The target is acylphosphatase: MGLKQVQIFVRGRVQGVFFRASTQRESRRLGLSGWVRNRPDGGVEILAEGEEDQLKELASWAHRGPSAARVERVDVRWRSFSGDYFDFRIVE

The starting antibody Fv, numbered sequentially along each chain, is: VH: QVQLQQSGPRLVRPSQTLSLTCAISGDSVSNSDYRWSWIRQSPSRGLEWLGRTMYESFWLNEYAVSVKSRITVNPDTSRNQFTLQLNSVTPEDTALYYCARRDDEGDGIYFDYWGQGTLVTVSS VL: QSALTQPASVSGSPGQSITISCTGTSSVIKYLSILTWYQQHPDKAPKVLLYYVSKRPSGVSSRFSGSKSGNTASLTISGLQAEDQADYHCSSLASNTLVVFGGGTKLTVL

Modelled complex:
Amino acid sequence: MGLKQVQIFVRGRVQGVFFRASTQRESRRLGLSGWVRNRPDGGVEILAEGEEDQLKELASWAHRGPSAARVERVDVRWRSFSGDYFDFRIVE
Amino acid sequence: QVQLQQSGPRLVRPSQTLSLTCAISGDSVSNSDYRWSWIRQSPSRGLEWLGRTMYESFWLNEYAVSVKSRITVNPDTSRNQFTLQLNSVTPEDTALYYCARRDDEGDGIYFDYWGQGTLVTVSS
Amino acid sequence: QSALTQPASVSGSPGQSITISCTGTSSVIKYLSILTWYQQHPDKAPKVLLYYVSKRPSGVSSRFSGSKSGNTASLTISGLQAEDQADYHCSSLASNTLVVFGGGTKLTVL
């Protein structure tokens, strides 16, 4: 296992339910860097990087989301580690 | 083909703001494949990364902890350049300042193009 | 930066091999797999020699090789030539910054 990047697309009733704030909290707990944003199409997009095992844990969490969310679909794309982020931010 | 051309003052007084400009030719500051950094070098500190800007559907800036309270890196798409602003300078900010590009599309995480360097002296 | 430590100087004779070390603290050790080496001649900007510890960009001589073990990365220069006389810098990430450089090593070719 090593340093990786993951891009996660979350669909469902996922905006306006503290999804971004919950993602930031989970990512920081797992020691991951990157960002989360709301998409214009109503979904949530997460870009995270760090250790592969912790990224898998974040992706697993994204299938559930915060309690107010109803997650219908999660698409996960694995990418190379970029080294662009040392914190996890909510972006617009 | 790609060139980074630096400009700015070589002498700055303590407590003032150090401002440098890096003009890009052969590429675009908004090209999401690249990151645009400022790095300085001094005999006492060696090479020191200060911060960078990047475009990925939106502008993202990151700064070194040691300077983040004093630094701003701003892209300027209309002039195809990016700037360094470092506030409240002291003589310890005297250094050779470089702008540099990092290729996100390449195989590695390294700076492949550098400006010519600007020696900035901070003194009264 | 104290996060990556290099010897201040190293010397060797033409034709010899030399090794320059770069030792990371706990804040860097998990990022050693992405460590980069730069060569810097006087009055010039750094030029990349190796990335990801041991990979060479196009145009870099196979005389330059890299490895890592534990918390230390190493640059080995074989068949020393006069033009190898330069400063050498290692670089990686740390837990508190996106880019950290070692203090640099001056290589003198005798």
């Amino acid at each position: 296992m090593g340093l990786k990047q993951v891009q996660i697309f979350v669909r469902g009733r996922v905006q306006g339910v503290f999804f971004r704030a919950s993602t930031q909290r989970e990512s920081r707990r797992l020691g991951l860097s990157g960002w989360v944003r709301n998409r214009p199409d109503g979904g949530v997009e997460i870009l995270a990087e760090g250790e592969e095992d912790q990224l898998k844990e974040l992706a697993s969490w994204a299938h559930r989301g915060p309690s107010a969310a109803r997650v219908e679909r999660v698409d996960v794309r694995w990418r190379s580690f970029s080294g662009d982020y040392f914190d996890f931010r909510i972006v617009e | 083909q790609v060139q980074l051309q630096q400009s700015g003052p070589r002498l700055v007084r303590p407590s003032q703001t150090l401002s440098l400009t890096c003009a890009i030719s052969g590429d675009s500051v908004s090209n999401s494949d690249y990151r645009w950094s400022w790095i300085r070098q001094s005999p006492s500190r060696g090479l020191e990364w200060l911060g960078r800007t990047m475009y990925e559907s939106f502008w993202l800036n990151e700064y070194a902890v040691s300077v983040k309270s004093r630094i701003t890196v701003n892209p300027d798409t209309s002039r195809n350049q990016f700037t360094l602003q470092l506030n409240s300078v002291t003589p310890e900010d005297t250094a050779l300042y470089y702008c540099a590009r990092r290729d996100d599309e390449g195989d590695g995480i390294y700076f492949d193009y550098w400006g010519q360097g600007t020696l900035v002296t901070v003194s009264s | 930066q104290s996060a990556l430590t290099q010897p201040a100087s190293v010397s060797g004779s033409p034709g010899q091999s030399i090794t320059i070390s770069c030792t990371g603290t706990s804040s860097v050790i998990k990022y050693l797999s992405i460590l980069t080496w730069y060569q810097q001649h006087p009055d010039k900007a750094p030029k990349v020699l190796l990335y990801y510890v041991s990979k060479r960009p196009s145009g870099v001589s196979s005389r330059f090789s890299g490895s890592k073990s534990g918390n230390t990365a190493s640059l080995t220069i074989s068949g020393l030539q006069a033009e190898d006389q330069a400063d050498y810098h290692c670089s990686s990430l740390a837990s508190n910054t996106l880019v950290v450089f070692g203090g640099g090593t001056k290589l003198t070719v005798l």

All structures and binding effects here are computed predictions, not measurements.

What does VH R102H do to the starting design, our initial reference? It is predicted to weaken binding greatly. In CDR-H3, Arg102 forms a salt bridge with target Asp84 and hydrogen-bonds to the backbone of target Ser82. The variant cannot be placed reliably on the target, perhaps because histidine is shorter and mostly uncharged.

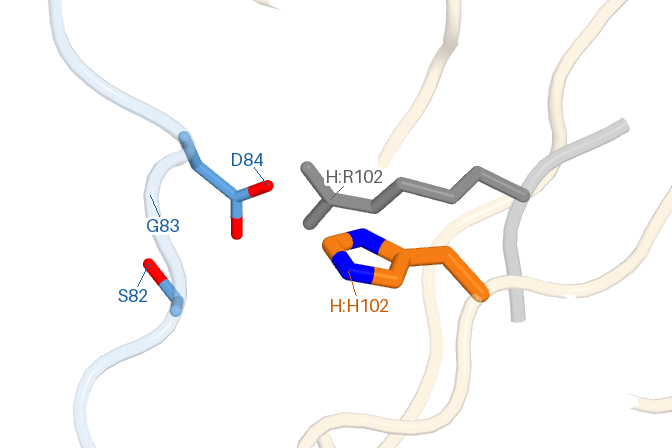
VH R102H near target Ser82, Gly83 and Asp84, with the old side chain gray, the new one orange and target residues blue. Dashes in these pictures mark polar contacts in a single prediction; the discussion ignores those that don't recur across predictions.

How does VH L60H/R102H fare with VL Y31E/L93N? The combination is predicted to be very damaging, leaving no dependable binding mode. It repeats the Arg102 loss and alters VH Leu60, a marginal contact. It also puts polar groups where VL Tyr31 meets target Leu3 and VL Leu93 meets target Phe81 and Gly83. R102H alone could explain the result.

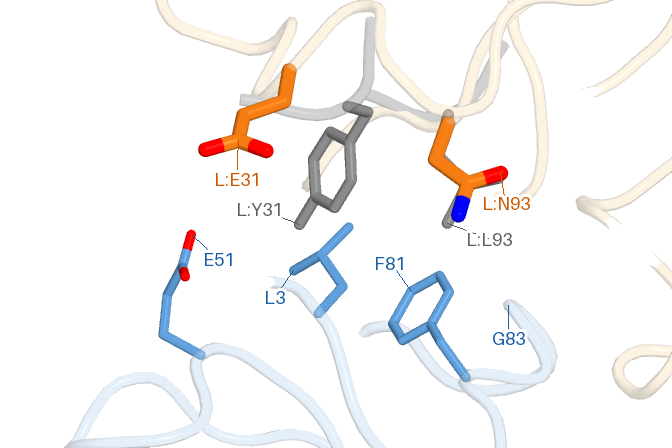
VL Y31E/L93N overlaid on the reference pose, with target Leu3, Glu51, Phe81 and Gly83.

What about VH L60D with VL Y31V/I34F/L98Y? This variant is predicted to bind far worse, and its position is uncertain. In the reference, VL Tyr31 rests against target Leu3, VL Ile34 against target Phe81, and VL Leu98 against target Asp84, Tyr85 and Phe86. Resizing all three while adding an acid may spoil the fit, but no single substitution can be blamed.

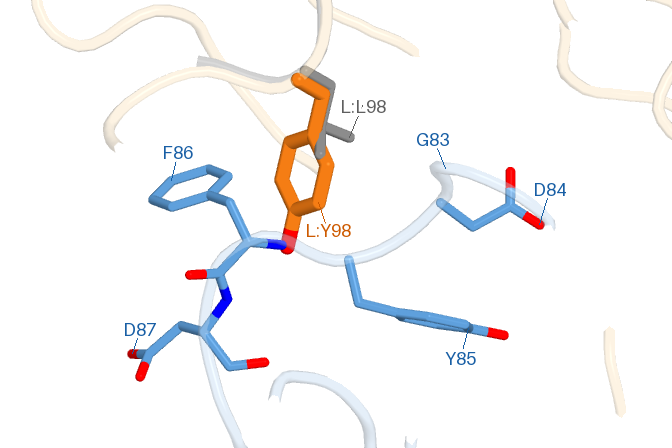
VL L98Y overlaid on the reference pose, with target Asp84, Tyr85 and Phe86.

What follows from VH R35K/F58Q? The pair is predicted to be very harmful. VH Arg35 makes a salt bridge with target Asp84, while VH Phe58 lies against target Trp35, Arg37 and Val91. No convincing complex emerges, and the cause could be lysine's different geometry, the missing aromatic ring or both.

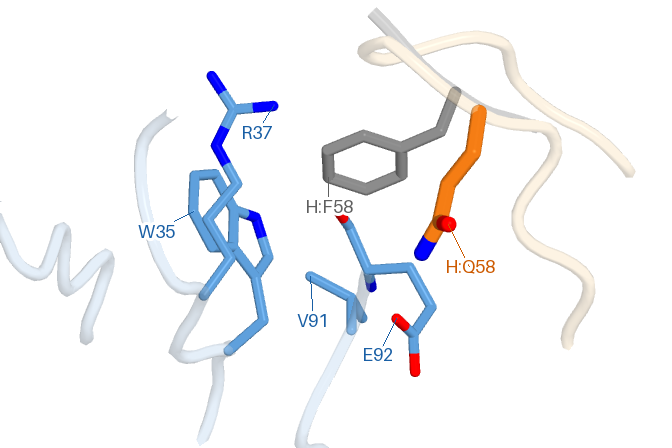
VH F58Q overlaid on the reference pose, with target Trp35, Arg37 and Val91.

How does the design respond to VH R52G/D104P/I109F with VL S33V? These substitutions are predicted to be tolerated, with little net change, and are not kept. VH Gly52 loses arginine's hydrogen bond to the target Asp84 backbone. Possibly compensating, VH Pro104 removes a negative charge near that aspartate and contacts target Ser82. VH Phe109 covers target Phe81 and Ser82 as isoleucine does, and VL position 33 still only grazes target Leu3.

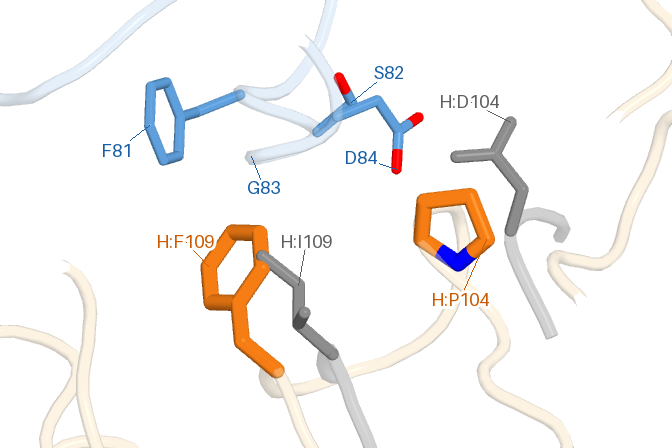
VH D104P/I109F with target Phe81, Ser82, Gly83 and Asp84.

What happens with VH R102Y? Binding is predicted to weaken sharply, with no reliable placement. Tyrosine can donate a hydrogen bond but cannot replace the salt bridge to target Asp84.

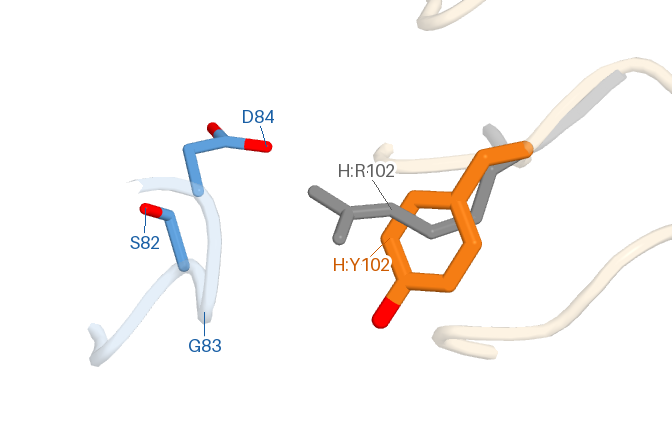
VH R102Y overlaid on the reference pose, with target Ser82, Gly83 and Asp84.

And VH R102E? It too is predicted to be highly damaging, and the complex is again ill defined. Glutamate would face target Asp84 with a like charge, probably turning attraction into repulsion.

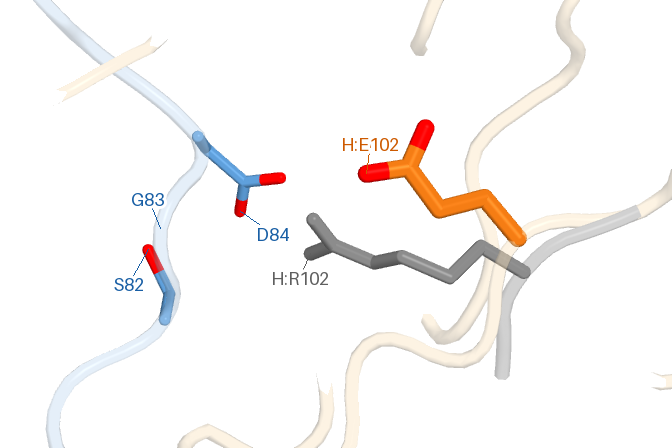
VH R102E overlaid on the reference pose, beside target Ser82, Gly83 and Asp84.

What is the effect of VH S57V? It is predicted to be harmless but no real gain, so the starting design remains the reference. In CDR-H2, Ser57 only brushes target Arg37, whereas valine settles against target Trp35 and Arg37. Extra contact does not always bring a benefit.

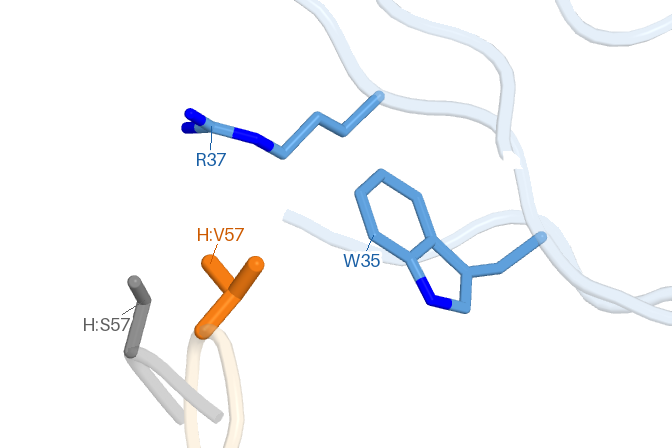
VH S57V with target Trp35 and Arg37.

How does VH E56V/D104N compare? It is predicted to strengthen binding and becomes the reference. VH Val56 gives up glutamate's hydrogen bond to target Tyr85, but VH Met54 and Leu60 now press against that residue. VH Asn104 removes the like charge beside target Asp84, and VH Arg102 gains a hydrogen bond to the target Gly83 backbone. Relief of repulsion is plausible, though neither substitution is tested alone.

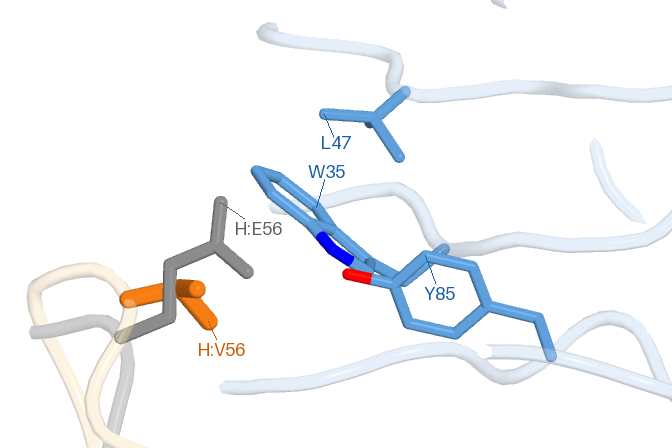
VH E56V with target Trp35, Leu47 and Tyr85.

What does VH G108N do? It is predicted to be helpful and is carried forward. Neither residue at this CDR-H3 position makes lasting target contact. However, VH Asn104 gains a hydrogen bond to the target Ser82 backbone while VH Ile109 eases off target Phe81 and Ser82, suggesting an indirect effect through loop shape.

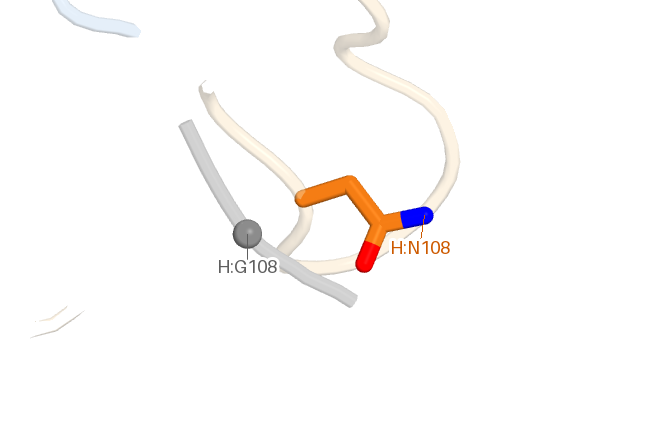
VH G108N, with no target residue close enough to draw.

How does VL K30R turn out? It is predicted to leave binding about the same and is not adopted. Either CDR-L1 side chain merely skims target Leu3 and Gly31. The salt bridge that VH Arg52 by now makes with target Asp84 disappears without evident cost.

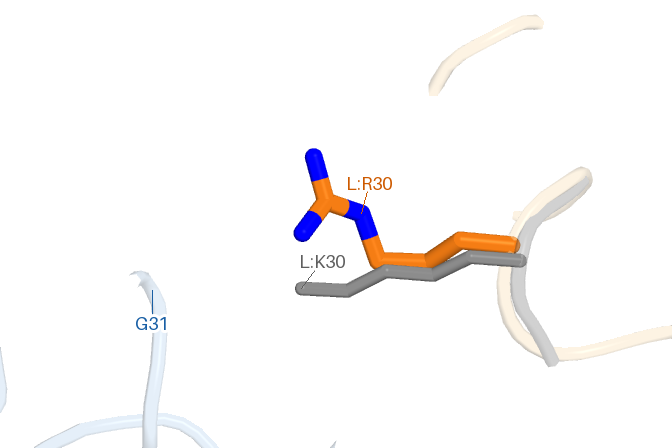
VL K30R with target Gly31.

What comes of VL S95I? The variant is predicted to bind worse, so serine stays. Its faint contact from CDR-L3 to target Phe86 vanishes, while VH Ile109 regains contact with target Ser82. The VH Arg52 salt bridge also goes, but that loss is tolerated in the previous round, so the contacts offer no clear explanation.

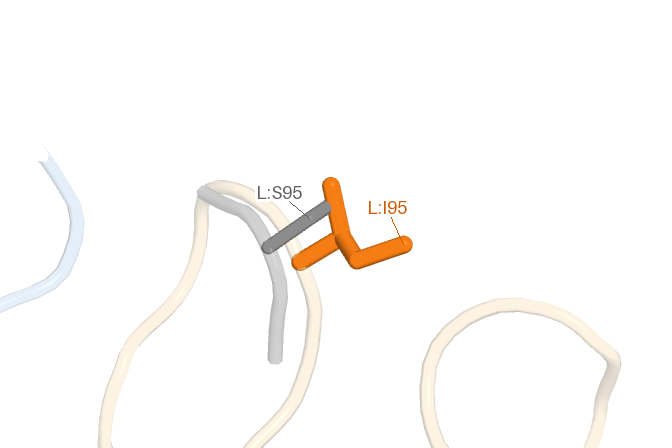
VL S95I, with no target residue close enough to draw.

Where does VH R35H lead? It is predicted to be very harmful. In CDR-H1, histidine still touches target Asp84, but a hydrogen bond replaces the salt bridge, and VH Asn104 loses its bond to target Ser82. A new salt bridge between VH Glu105 and target Arg79 does not make up the difference, suggesting that charge pairing at Asp84 matters more.

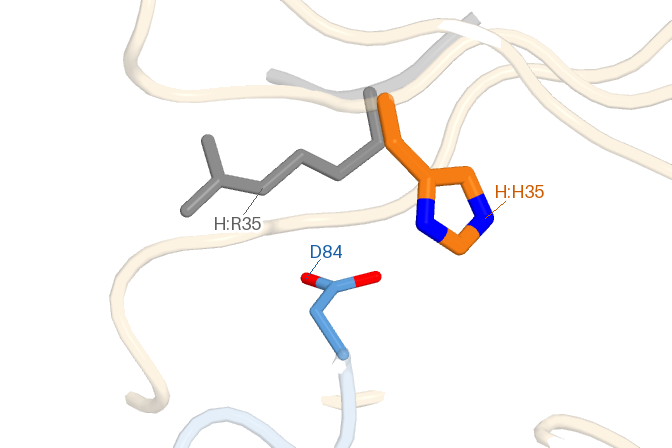
VH R35H with target Asp84.

What results from VH R52Y/L60M/R102S/N104Y? The set is predicted to weaken binding severely, with no trustworthy arrangement on the target. It removes the salt bridges from VH Arg52 and Arg102 to target Asp84, and replaces residues contacting target Tyr85 and Ser82. Earlier rounds make the lost charge at position 102 a likely contributor.

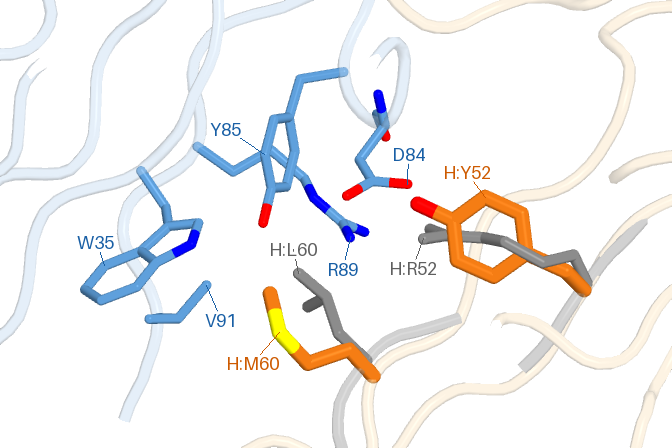
VH R52Y/L60M overlaid on the reference pose, with target Trp35, Asp84, Tyr85 and Arg89.

How does VH E105K/G106N/I109Y/F111L perform? It is predicted to be advantageous and becomes the reference. Where VH Ile109 only grazes target Ser82 and Gly83, tyrosine lies against target Phe81 and Ser82 and hydrogen-bonds to the Phe81 backbone. The other new residues make no persistent target contact. VL Ile34 shifts from target Phe81 to Met1, and the bonds from VH Arg102 to target Gly83 and VH Asn104 to target Ser82 are lost. Tyr109 may contribute, but its effect is not isolated.

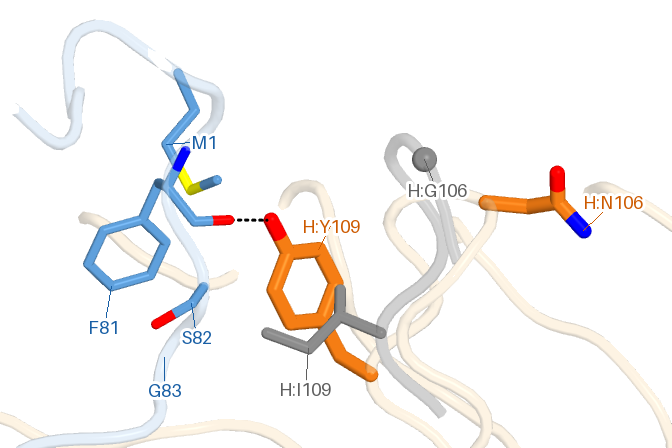
VH G106N/I109Y with target Met1, Phe81, Ser82 and Gly83.

What happens with VH R102K? This variant is predicted to bind better and takes over as the reference. Lysine keeps both the salt bridge to target Asp84 and the hydrogen bond to the target Ser82 backbone. VH Asn104 now bonds to that aspartate and VH Glu62 gains contacts with target Tyr85 and Phe86, although VL Leu93 and Leu98 lose some packing. Given the histidine, tyrosine and glutamate results, positive charge appears to be the requirement, and lysine's smaller tip may let its neighbors settle better.

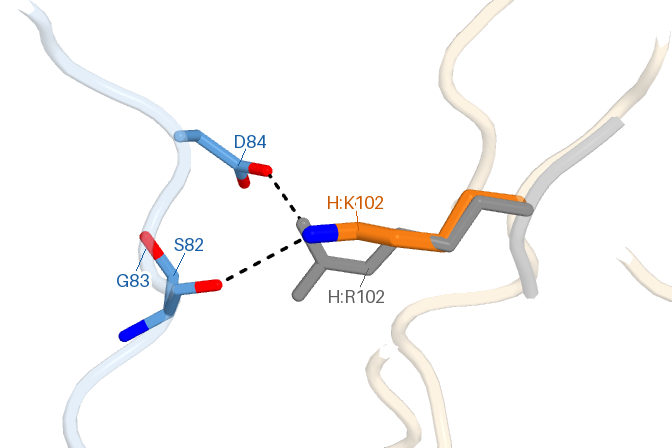
VH R102K with target Ser82, Gly83 and Asp84.

The best design overall carries VH E56V/R102K/D104N/E105K/G106N/G108N/I109Y/F111L with VL unchanged, and is predicted to bind far better than the start: VH: QVQLQQSGPRLVRPSQTLSLTCAISGDSVSNSDYRWSWIRQSPSRGLEWLGRTMYVSFWLNEYAVSVKSRITVNPDTSRNQFTLQLNSVTPEDTALYYCARKDNKNDNYYLDYWGQGTLVTVSS VL: QSALTQPASVSGSPGQSITISCTGTSSVIKYLSILTWYQQHPDKAPKVLLYYVSKRPSGVSSRFSGSKSGNTASLTISGLQAEDQADYHCSSLASNTLVVFGGGTKLTVL

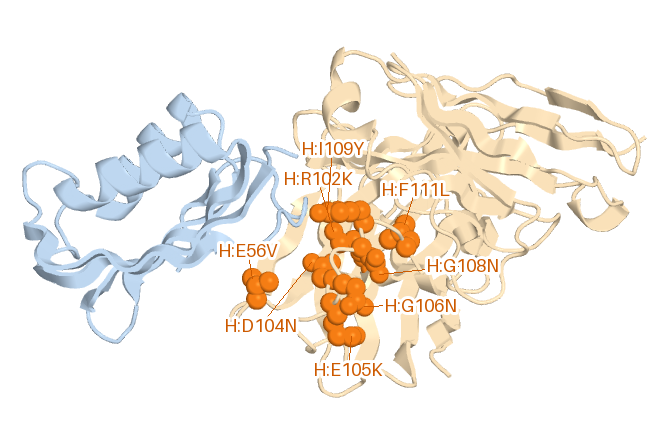
The whole final complex, with the target pale blue, the binder pale orange and side chains that differ from the start as orange spheres.

Above all, the predictions favor positive charge around target Asp84: arginine at VH 35, and lysine or, less favorably, arginine at VH 102. VH Arg52 joins this cluster but seems more dispensable, and neutral VH Asn104 adds a hydrogen bond without repulsion.

Around that center, the favored design uses aromatic and aliphatic side chains. VH Tyr109, VL Tyr31 and VL Leu93 meet target Phe81, VH Met54 and Leu60 meet target Tyr85, and VL Leu98 meets target Phe86. VH Phe58 covers target Trp35, Arg37 and Val91, while acidic VH Glu62 pairs with target Arg89. These preferences are less certain, resting on modelled contacts and combined substitutions.

The predictions argue against histidine at VH 35, isoleucine at VL 95, and neutral or acidic residues at VH 102.